Our target was a DUF427 domain-containing protein from Alcanivoracaceae, and our binder was a nanobody. All the structures and changes in binding we will look at came from computation, and none was checked by measurement.

Here is the target: MKAIWQGHVLAASNHVIFMGGQHFFPPESVRRNFLVPSERRTRDDWRGEICYFHLQSEDRQITDAAWYYPAPVDDVAAISGYIAFGEGVVIGH

And here is the starting nanobody: QVQLQESGGGLVQAGGSLRLSCAASGSLASADSMGWYRQAPGKQREFVAISILGTNNYAGSVKGRFTISRDNAKNTVYLQMNSLEPEDTAVYYCNVLKSPQHYWGQGTQVTVSA

Structure prediction before any mutation:
């Protein structure tokens, strides 16, 4: 399974977790050169605190378009540290 | 397989510092993420610090006071805790992700007295 942004492969893995309508990629499967740390922090009632990255290429940026849960609650602990992607990212095989 | 052992906890007065260590039985060079978490009595375990994708992130309550680091040669993760407050009192746990497995230590107690 791949996450593709404007022709760039952001992530590719056979160990993607589908949860809550989102695809969560193992962090080792994610191309770091497309991610810039964001200072934004939010909270999800179900999964807890959310940490963000911006998506950045040579000529484009999408603010807060990747995220992860550092400490999801018990029944969703499997996605801890896994990366989800937002609008503009296509998930496919 | 990774086994983790925390150390460096103890009793400290408010404003003081502690350095927690987390020794790993396996190589940390291939770890996907490493983090510190804490649990106070009667509360859920909460995020403190994480090292992931070449970046470090902190819970808002500890940002600027705590620093996560690692020494791959010693297979050890550290948490430097400065300007400690009574609200930092908790059992501190180390976590390592080697996908799909999360490995946890047994915890070390930190107590901050007023």
């Amino acid at each position: 399974m791949k996450a593709i942004w404007q022709g760039h492969v952001l992530a590719a893995s056979n160990h993607v977790i589908f949860m809550g309508g989102q695809h969560f990629f193992p962090p080792e499967s994610v191309r770091r050169n497309f991610l810039v740390p964001s200072e934004r922090r939010t909270r999800d009632d179900w999964r807890g605190e959310i940490c963000y990255f911006h998506l950045q290429s040579e000529d484009r940026q999408i603010t807060d378009a990747a995220w992860y849960y550092p400490a999801p609650v018990d029944d969703v602990a499997a996605i801890s540290g896994y990366i989800a992607f937002g609008e503009g990212v296509v998930i496919g095989h | 397989q990774v086994q983790l052992q925390e150390s460096g906890g103890g009793l400290v007065q408010a404003g003081g510092s502690l350095r927690l260590s987390c020794a790993a039985s396996g190589s940390l060079a291939s770890a996907d993420s490493m983090g510190w978490y804490r649990q106070a009595p009667g509360k859920q375990r909460e995020f403190v610090a994480i090292s992931i994708l070449g970046t470090n992130n902190y819970a808002g309550s500890v940002k600027g006071r705590f620093t996560i680091s690692r020494d791959n040669a010693k297979n050890t993760v550290y948490l430097q805790m400065n300007s400690l407050e009574p609200e930092d009192t908790a059992v501190y746990y180390c976590n390592v992700l080697k996908s799909p497995q999360h490995y946890w230590g047994q915890g070390t107690q930190v107590t901050v007295s007023a």

Numbering runs sequentially along each chain, with no antibody scheme. Substituted residues are always the binder's, and the residues they touch are the target's.

The nanobody began with CDR2 laid across a largely nonpolar patch: Ile50, Ile52 and Leu53 together covered the target's Pro27, Arg32, Phe53, Tyr68, Gly81 and Ile83. Framework residues Tyr37 and Phe47 met the target's Pro70. CDR1 approached the target's Glu28, and CDR3 reached its Ser80 and Tyr82.

## Mutant 1: D32Y and S99N

Asp32 in CDR1 rested against Pro27 and the like-charged Glu28, while Ser99 in CDR3 grazed those two, Pro26 and Tyr82. With tyrosine and asparagine in their places, predicted affinity was much lower. No reliable binding position emerged, so we cannot tell which substitution mattered.

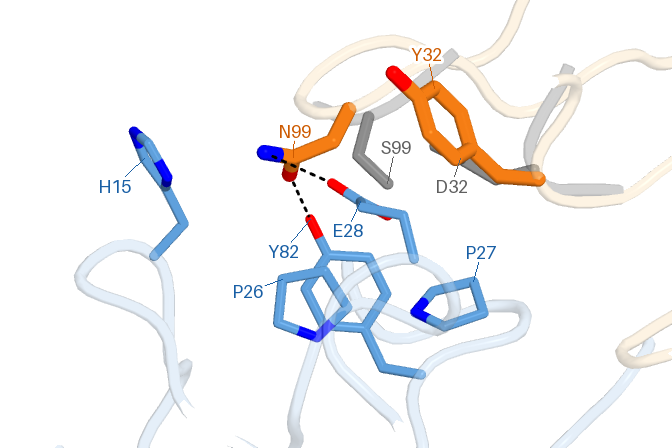
D32Y and S99N near the target's Pro27 and Glu28, with old side chains gray, new ones orange and target residues blue. Dashes in these pictures mark polar contacts in a single prediction; only those that persist from model to model count as bonds in the text.

## Mutant 2: T55R

Thr55 in CDR2 leaned on Pro37. Arginine there made a poorer predicted binder, which the model could not place with confidence. A long, charged side chain may suit this nonpolar spot badly.

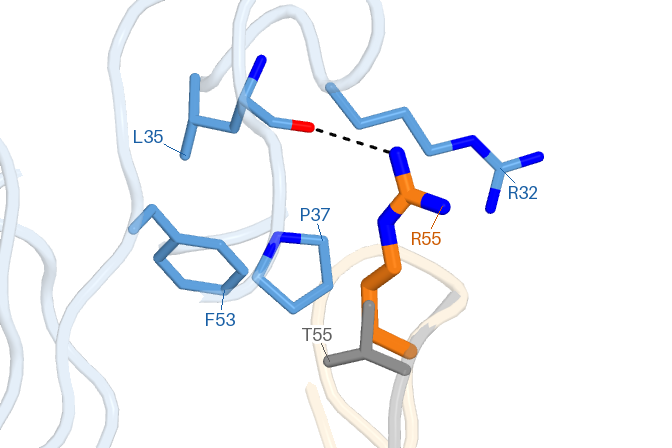
T55R beside the target's Pro37 and Phe53.

## Mutant 3: H102L

His102 in CDR3 lay against Ser80 and hydrogen-bonded to its backbone. With leucine, the modelled interaction was about as strong as before. Leucine only brushed Ser80 and its side chain cannot make that bond, so the bond probably contributed little. Histidine stayed.

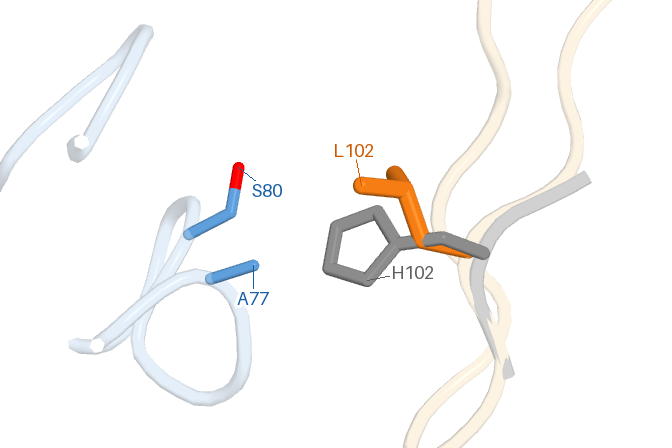
H102L near the target's Ala77 and Ser80.

## Mutant 4: G54D and L97H

Gly54 in CDR2 just reached Arg32, and Leu97 in CDR3 sat against Pro27 and Tyr82. The predicted effect was strongly negative, and the complex became uncertain. Aspartate might have strained the loop, or histidine might have been too polar between two rings.

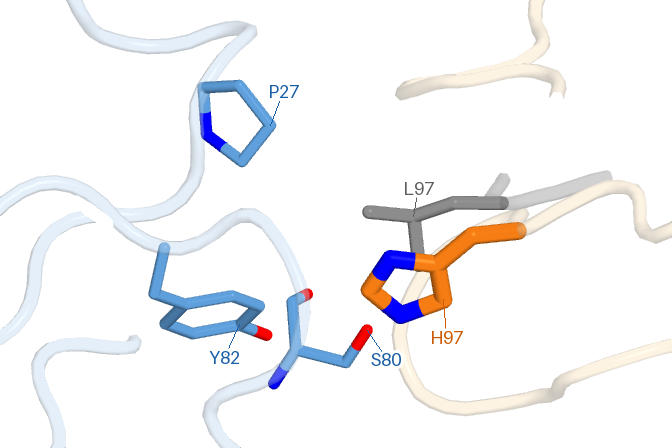
L97H with the target's Pro27, Ser80 and Tyr82.

## Mutant 5: I52Q and L97I

Ile52 in CDR2 touched Pro27, Tyr68 and Gly81, and Leu97 touched Pro27 and Tyr82. By the model, this mutant was far less likely to bind, and it had no dependable placement. Burying a polar glutamine could have been costly, though the altered branching at 97 might also have mattered.

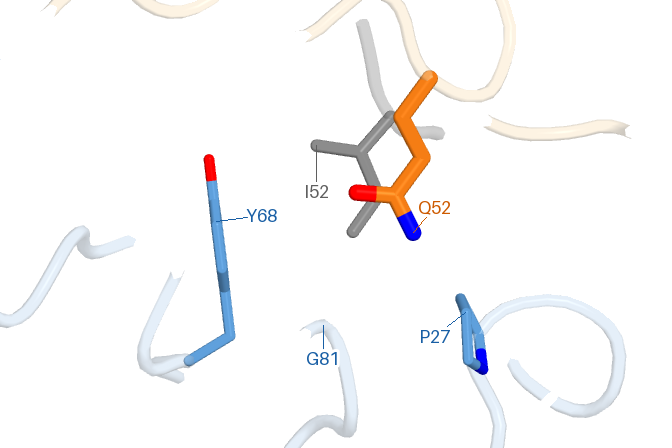
I52Q, laid onto the earlier design's pose, with the target's Pro27, Tyr68 and Gly81.

## Mutant 6: I52Y

Now Ile52 alone was changed, in its seat among Pro27, Tyr68 and Gly81. Tyrosine gave a much poorer predicted binder, with no trustworthy complex. I would infer that this site favors a compact, nonpolar side chain of a particular shape.

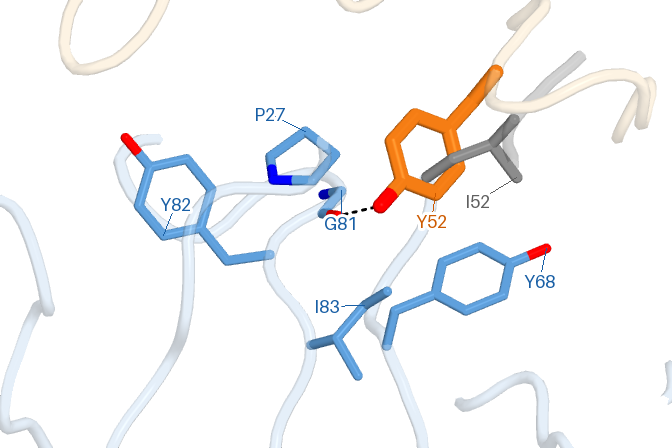
I52Y among the target's Pro27, Tyr68 and Gly81.

## Mutant 7: L53W and N57Y

In CDR2, Leu53 nestled among Pro27, Arg32, Phe53 and Ile83, while Asn57 hydrogen-bonded to Arg41 and Tyr68. The modelled interaction got far weaker, and the binder's position was unresolved. Crowding by tryptophan and loss of the asparagine's bonds are both plausible causes.

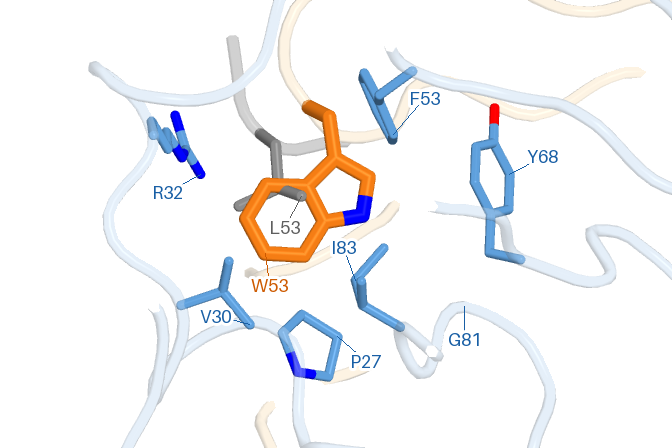
L53W with the target's Pro27, Arg32, Phe53 and Ile83.

## Mutant 8: P100F

Pro100 in CDR3 made only glancing contact with Tyr82. With phenylalanine, predicted affinity was higher. The new ring lay against His15, Pro26 and Glu28, probably burying surface that proline could not reach. This became the best design so far.

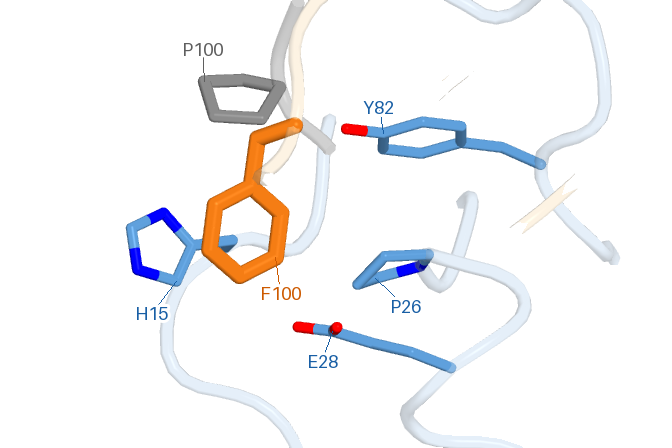
P100F beside the target's His15, Pro26 and Glu28.

## Mutant 9: A29S and S33L

Neither Ala29 nor Ser33, both in CDR1, had a lasting contact with the target. Changing the pair gave a better predicted binder. Ser29 still made no steady contact, but Leu33 reached Gly81. Glycine leaves backbone exposed for a neighbor to cover, so leucine is the likelier contributor, though it was not tested alone. Both substitutions joined Phe100 in the best design so far.

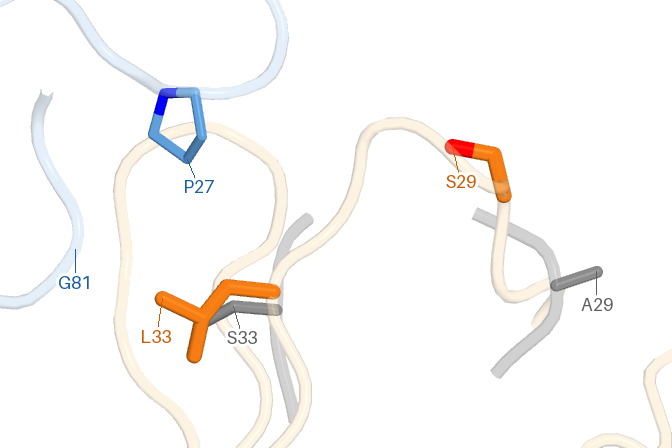
A29S and S33L, with the target's Pro27 and Gly81.

## Mutant 10: F100G

Phe100 covered His15, Pro26 and Glu28. When glycine replaced it, the modelled interaction weakened sharply. Gly100 merely skimmed Glu28 and Tyr82, and the binder's Ile50 lost contact with Tyr68. The ring may therefore have helped seat the wider interface.

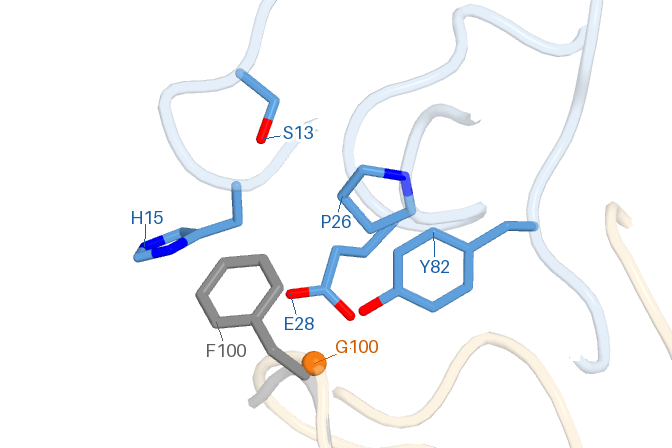
F100G near the target's His15, Pro26, Glu28 and Tyr82.

## Mutant 11: D32Y and T55L

Asp32 sat close to the negative charge of Glu28, and Thr55 now touched both Pro37 and Phe53. The predicted effect was negative. Tyr32 lay against Pro27 and Glu28, and Leu55 kept threonine's partners. The binder's Leu53 gained a backbone hydrogen bond to Arg32 but lost Phe53 and Ile83. That lost packing may have outweighed any relief of charge repulsion.

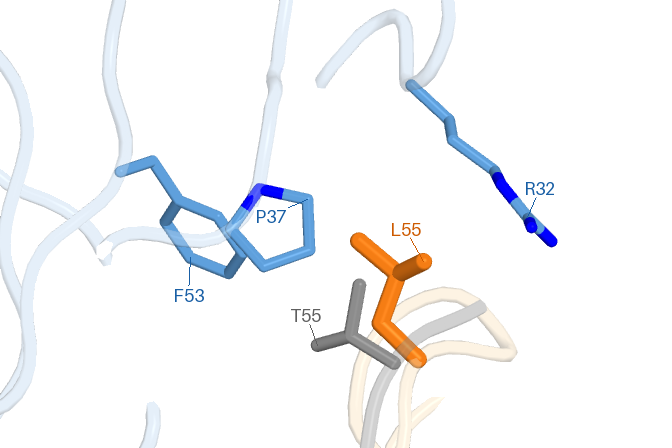
T55L with the target's Arg32, Pro37 and Phe53.

## Mutant 12: T55L and N56D

Thr55, against Pro37 and Phe53, was changed together with its CDR2 neighbor Asn56, which had no regular partner. This mutant was less likely to bind, by the model. Leu55 kept both contacts, and Asp56 found none. Elsewhere in the binder, Leu33 gained Pro27, while Leu53 lost Arg32 and Ile83. Both T55L mutants thus loosened Leu53, suggesting that extra bulk at 55 disturbs it, although T55L was never isolated.

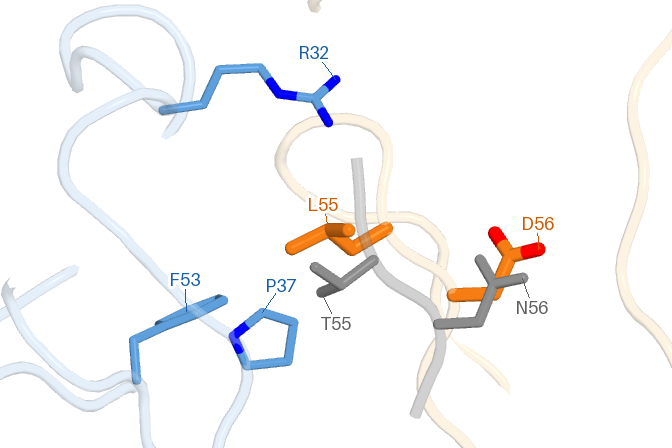
T55L and N56D near the target's Pro37 and Phe53.

## Mutant 13: I50W and I52L

In CDR2, Ile50 lay on Tyr68 and Pro70, and Ile52 on Pro27, Tyr68 and Gly81. Predicted affinity fell steeply, with no convincing arrangement of the two proteins. Both replacements were hydrophobic, so size or shape was the likely problem, perhaps chiefly the large tryptophan.

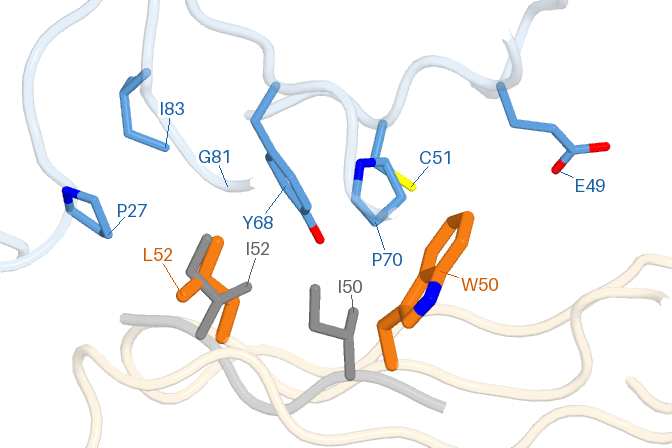
I50W and I52L around the target's Tyr68, Pro70 and Gly81.

## Mutant 14: L33N and Y58N

Leu33 covered Gly81, and the backbone of Tyr58 in CDR2 hydrogen-bonded to Arg41. Two asparagines made a far poorer predicted binder. The nanobody shifted, leaving Asn33 faintly touching Arg32, Leu35 and Pro37, and Asn58 brushing Gln56. The binder's Tyr37 lost Ala71, and its Ile52 lost Pro27. Either original side chain may have helped hold the orientation.

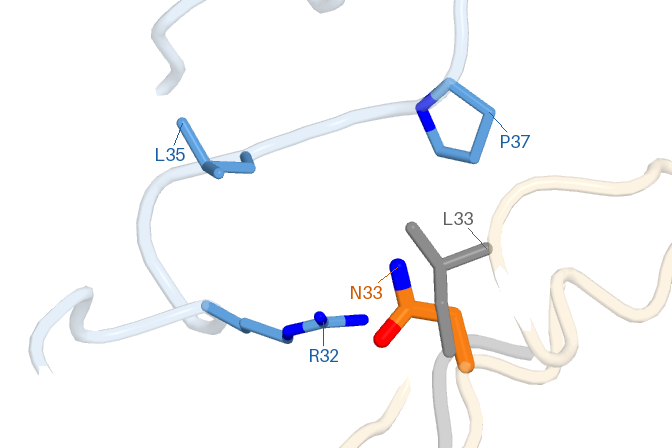
L33N, with the old binder laid onto the new pose, near the target's Arg32, Leu35 and Pro37.

## Mutant 15: S30V and L53S

Ser30 in CDR1 had no steady partner, whereas Leu53 had Pro27, Val30, Arg32, Phe53 and Ile83. The model judged binding much less likely and could not settle on a complex. A small, polar serine probably left that hollow unfilled, though valine's part is unknown.

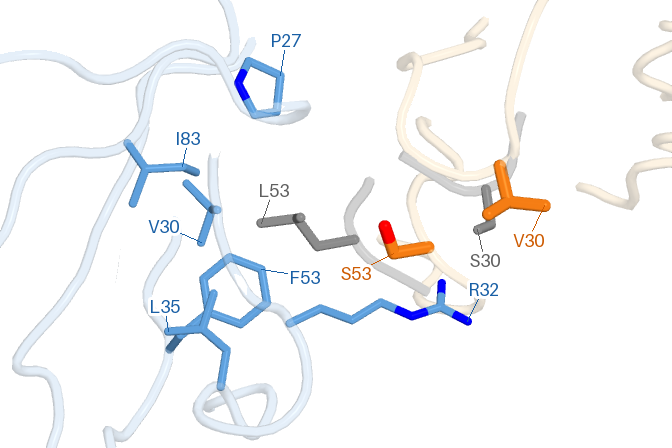
S30V and L53S, laid onto the earlier design's pose, with the target's Pro27, Val30, Phe53 and Ile83.

## Mutant 16: L53Y

Here only Leu53 changed, in the same hollow running from Pro27 to Ile83. The predicted effect was heavily negative. Tyr53 hydrogen-bonded to the backbone of Pro27 and reached Leu35, but it no longer touched Ile83. Apparently a new bond could not make up for leucine's fit.

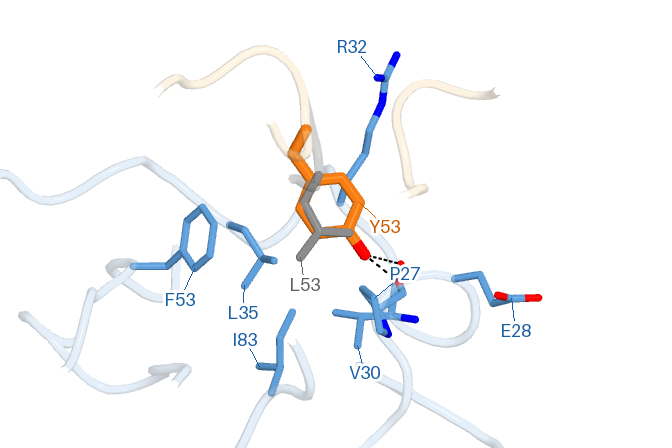
L53Y among the target's Pro27, Leu35, Phe53 and Ile83.

## Mutant 17: L97F and F100R

In CDR3, Leu97 rested on Pro27 and Tyr82, and Phe100 on His15, Pro26 and Glu28. The modelled interaction became much weaker. Phe97 kept leucine's partners, while Arg100 hydrogen-bonded to His15 but gave up Pro26 and Glu28. The binder's Ile52 and Leu53 both lost Pro27. Added bulk at 97, loss of the ring at 100, or both could explain this.

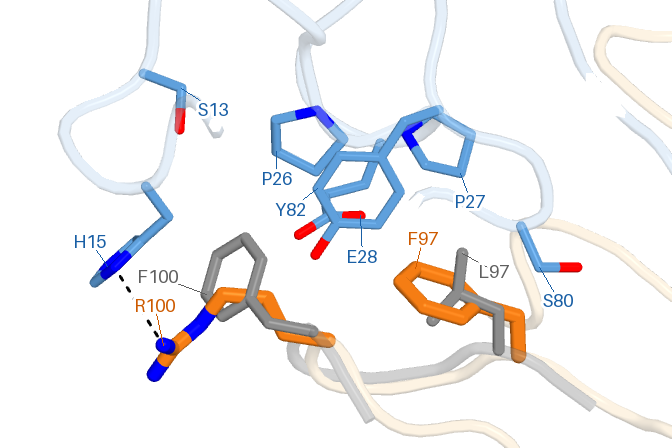
L97F and F100R with the target's His15, Pro26, Pro27 and Tyr82.

## Mutant 18: S30K and L33V

Back in CDR1, Ser30 had no lasting contact, and Leu33 lay on Gly81. The predicted effect was positive. Lys30 only grazed Arg32, while Val33 settled against Pro27. Elsewhere in the binder, Leu97 gained Gly81, the Phe100 backbone hydrogen-bonded to Tyr82, Asp32 left the vicinity of Glu28, and Ile52 lost Pro27. The smaller valine may have allowed a closer fit, but we cannot separate its effect from lysine's. Both were carried into the best design so far.

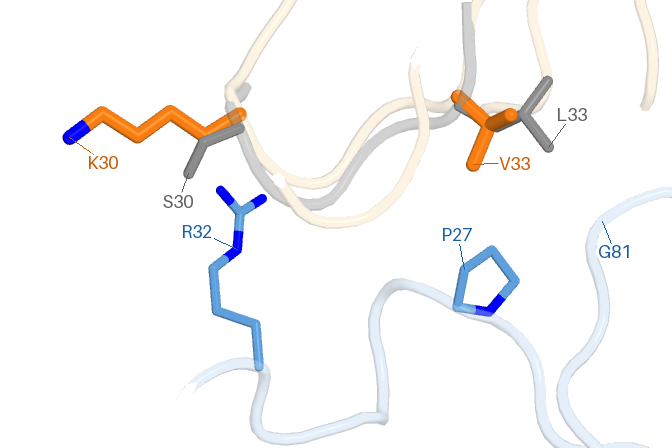
S30K and L33V near the target's Pro27, Arg32 and Gly81.

## Mutant 19: F100Y

Phe100 lay on His15, Pro26 and Glu28, with backbone hydrogen bonds to Glu28 and Tyr82. Tyrosine left predicted affinity essentially unchanged. It kept the packing and the Tyr82 bond, though not the Glu28 bond, suggesting that the ring was what counted. Phenylalanine stayed.

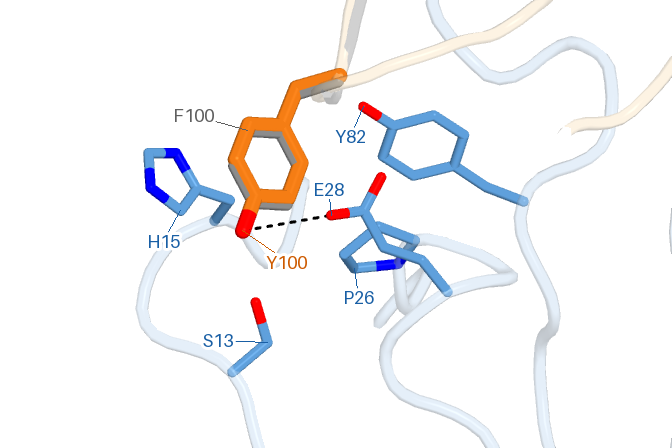
F100Y beside the target's His15, Pro26, Glu28 and Tyr82.

## The overall best design

That leaves mutant 18 as the overall best, carrying A29S, S30K, S33V and P100F relative to the start. It was a far better predicted binder than the starting nanobody, with a confidently modelled interface.

Here is its sequence: QVQLQESGGGLVQAGGSLRLSCAASGSLSKADVMGWYRQAPGKQREFVAISILGTNNYAGSVKGRFTISRDNAKNTVYLQMNSLEPEDTAVYYCNVLKSFQHYWGQGTQVTVSA

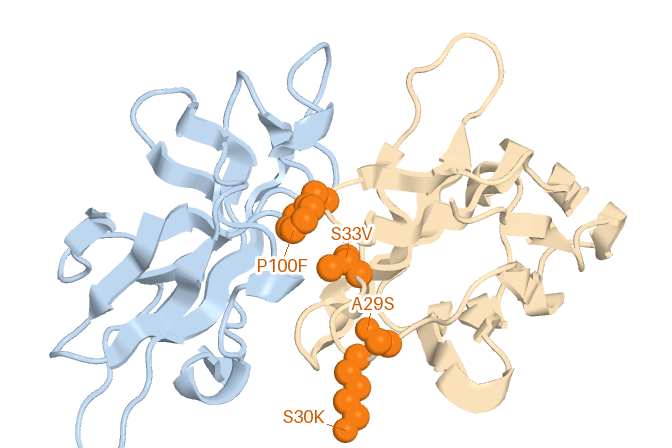
The whole final complex, with the target pale blue, the binder pale orange and side chains that differ from the start as orange spheres.

So what does this target want? The predictions favored a closely fitted aliphatic core, with the binder's Leu53 in the hollow around the target's Phe53 and Ile83, and Ile52 against Tyr68 and Gly81. Tyrosine at either position sharply lowered predicted affinity. The binder's Ile50 and Leu97 also looked worth keeping, although they were changed only in pairs, as did the small Thr55. Left untested were the binder's Tyr37 and Phe47 around the target's Pro70, and a salt bridge from its Lys63 to the target's Glu39.

Around that core, the predictions favored an aromatic ring at binder position 100, over the target's His15, Pro26 and Glu28. With less certainty, they favored valine or leucine at 33, near the target's Pro27 and Gly81. They argued against enlarging the core residues, making them polar, or trading well-fitted packing for a hydrogen bond.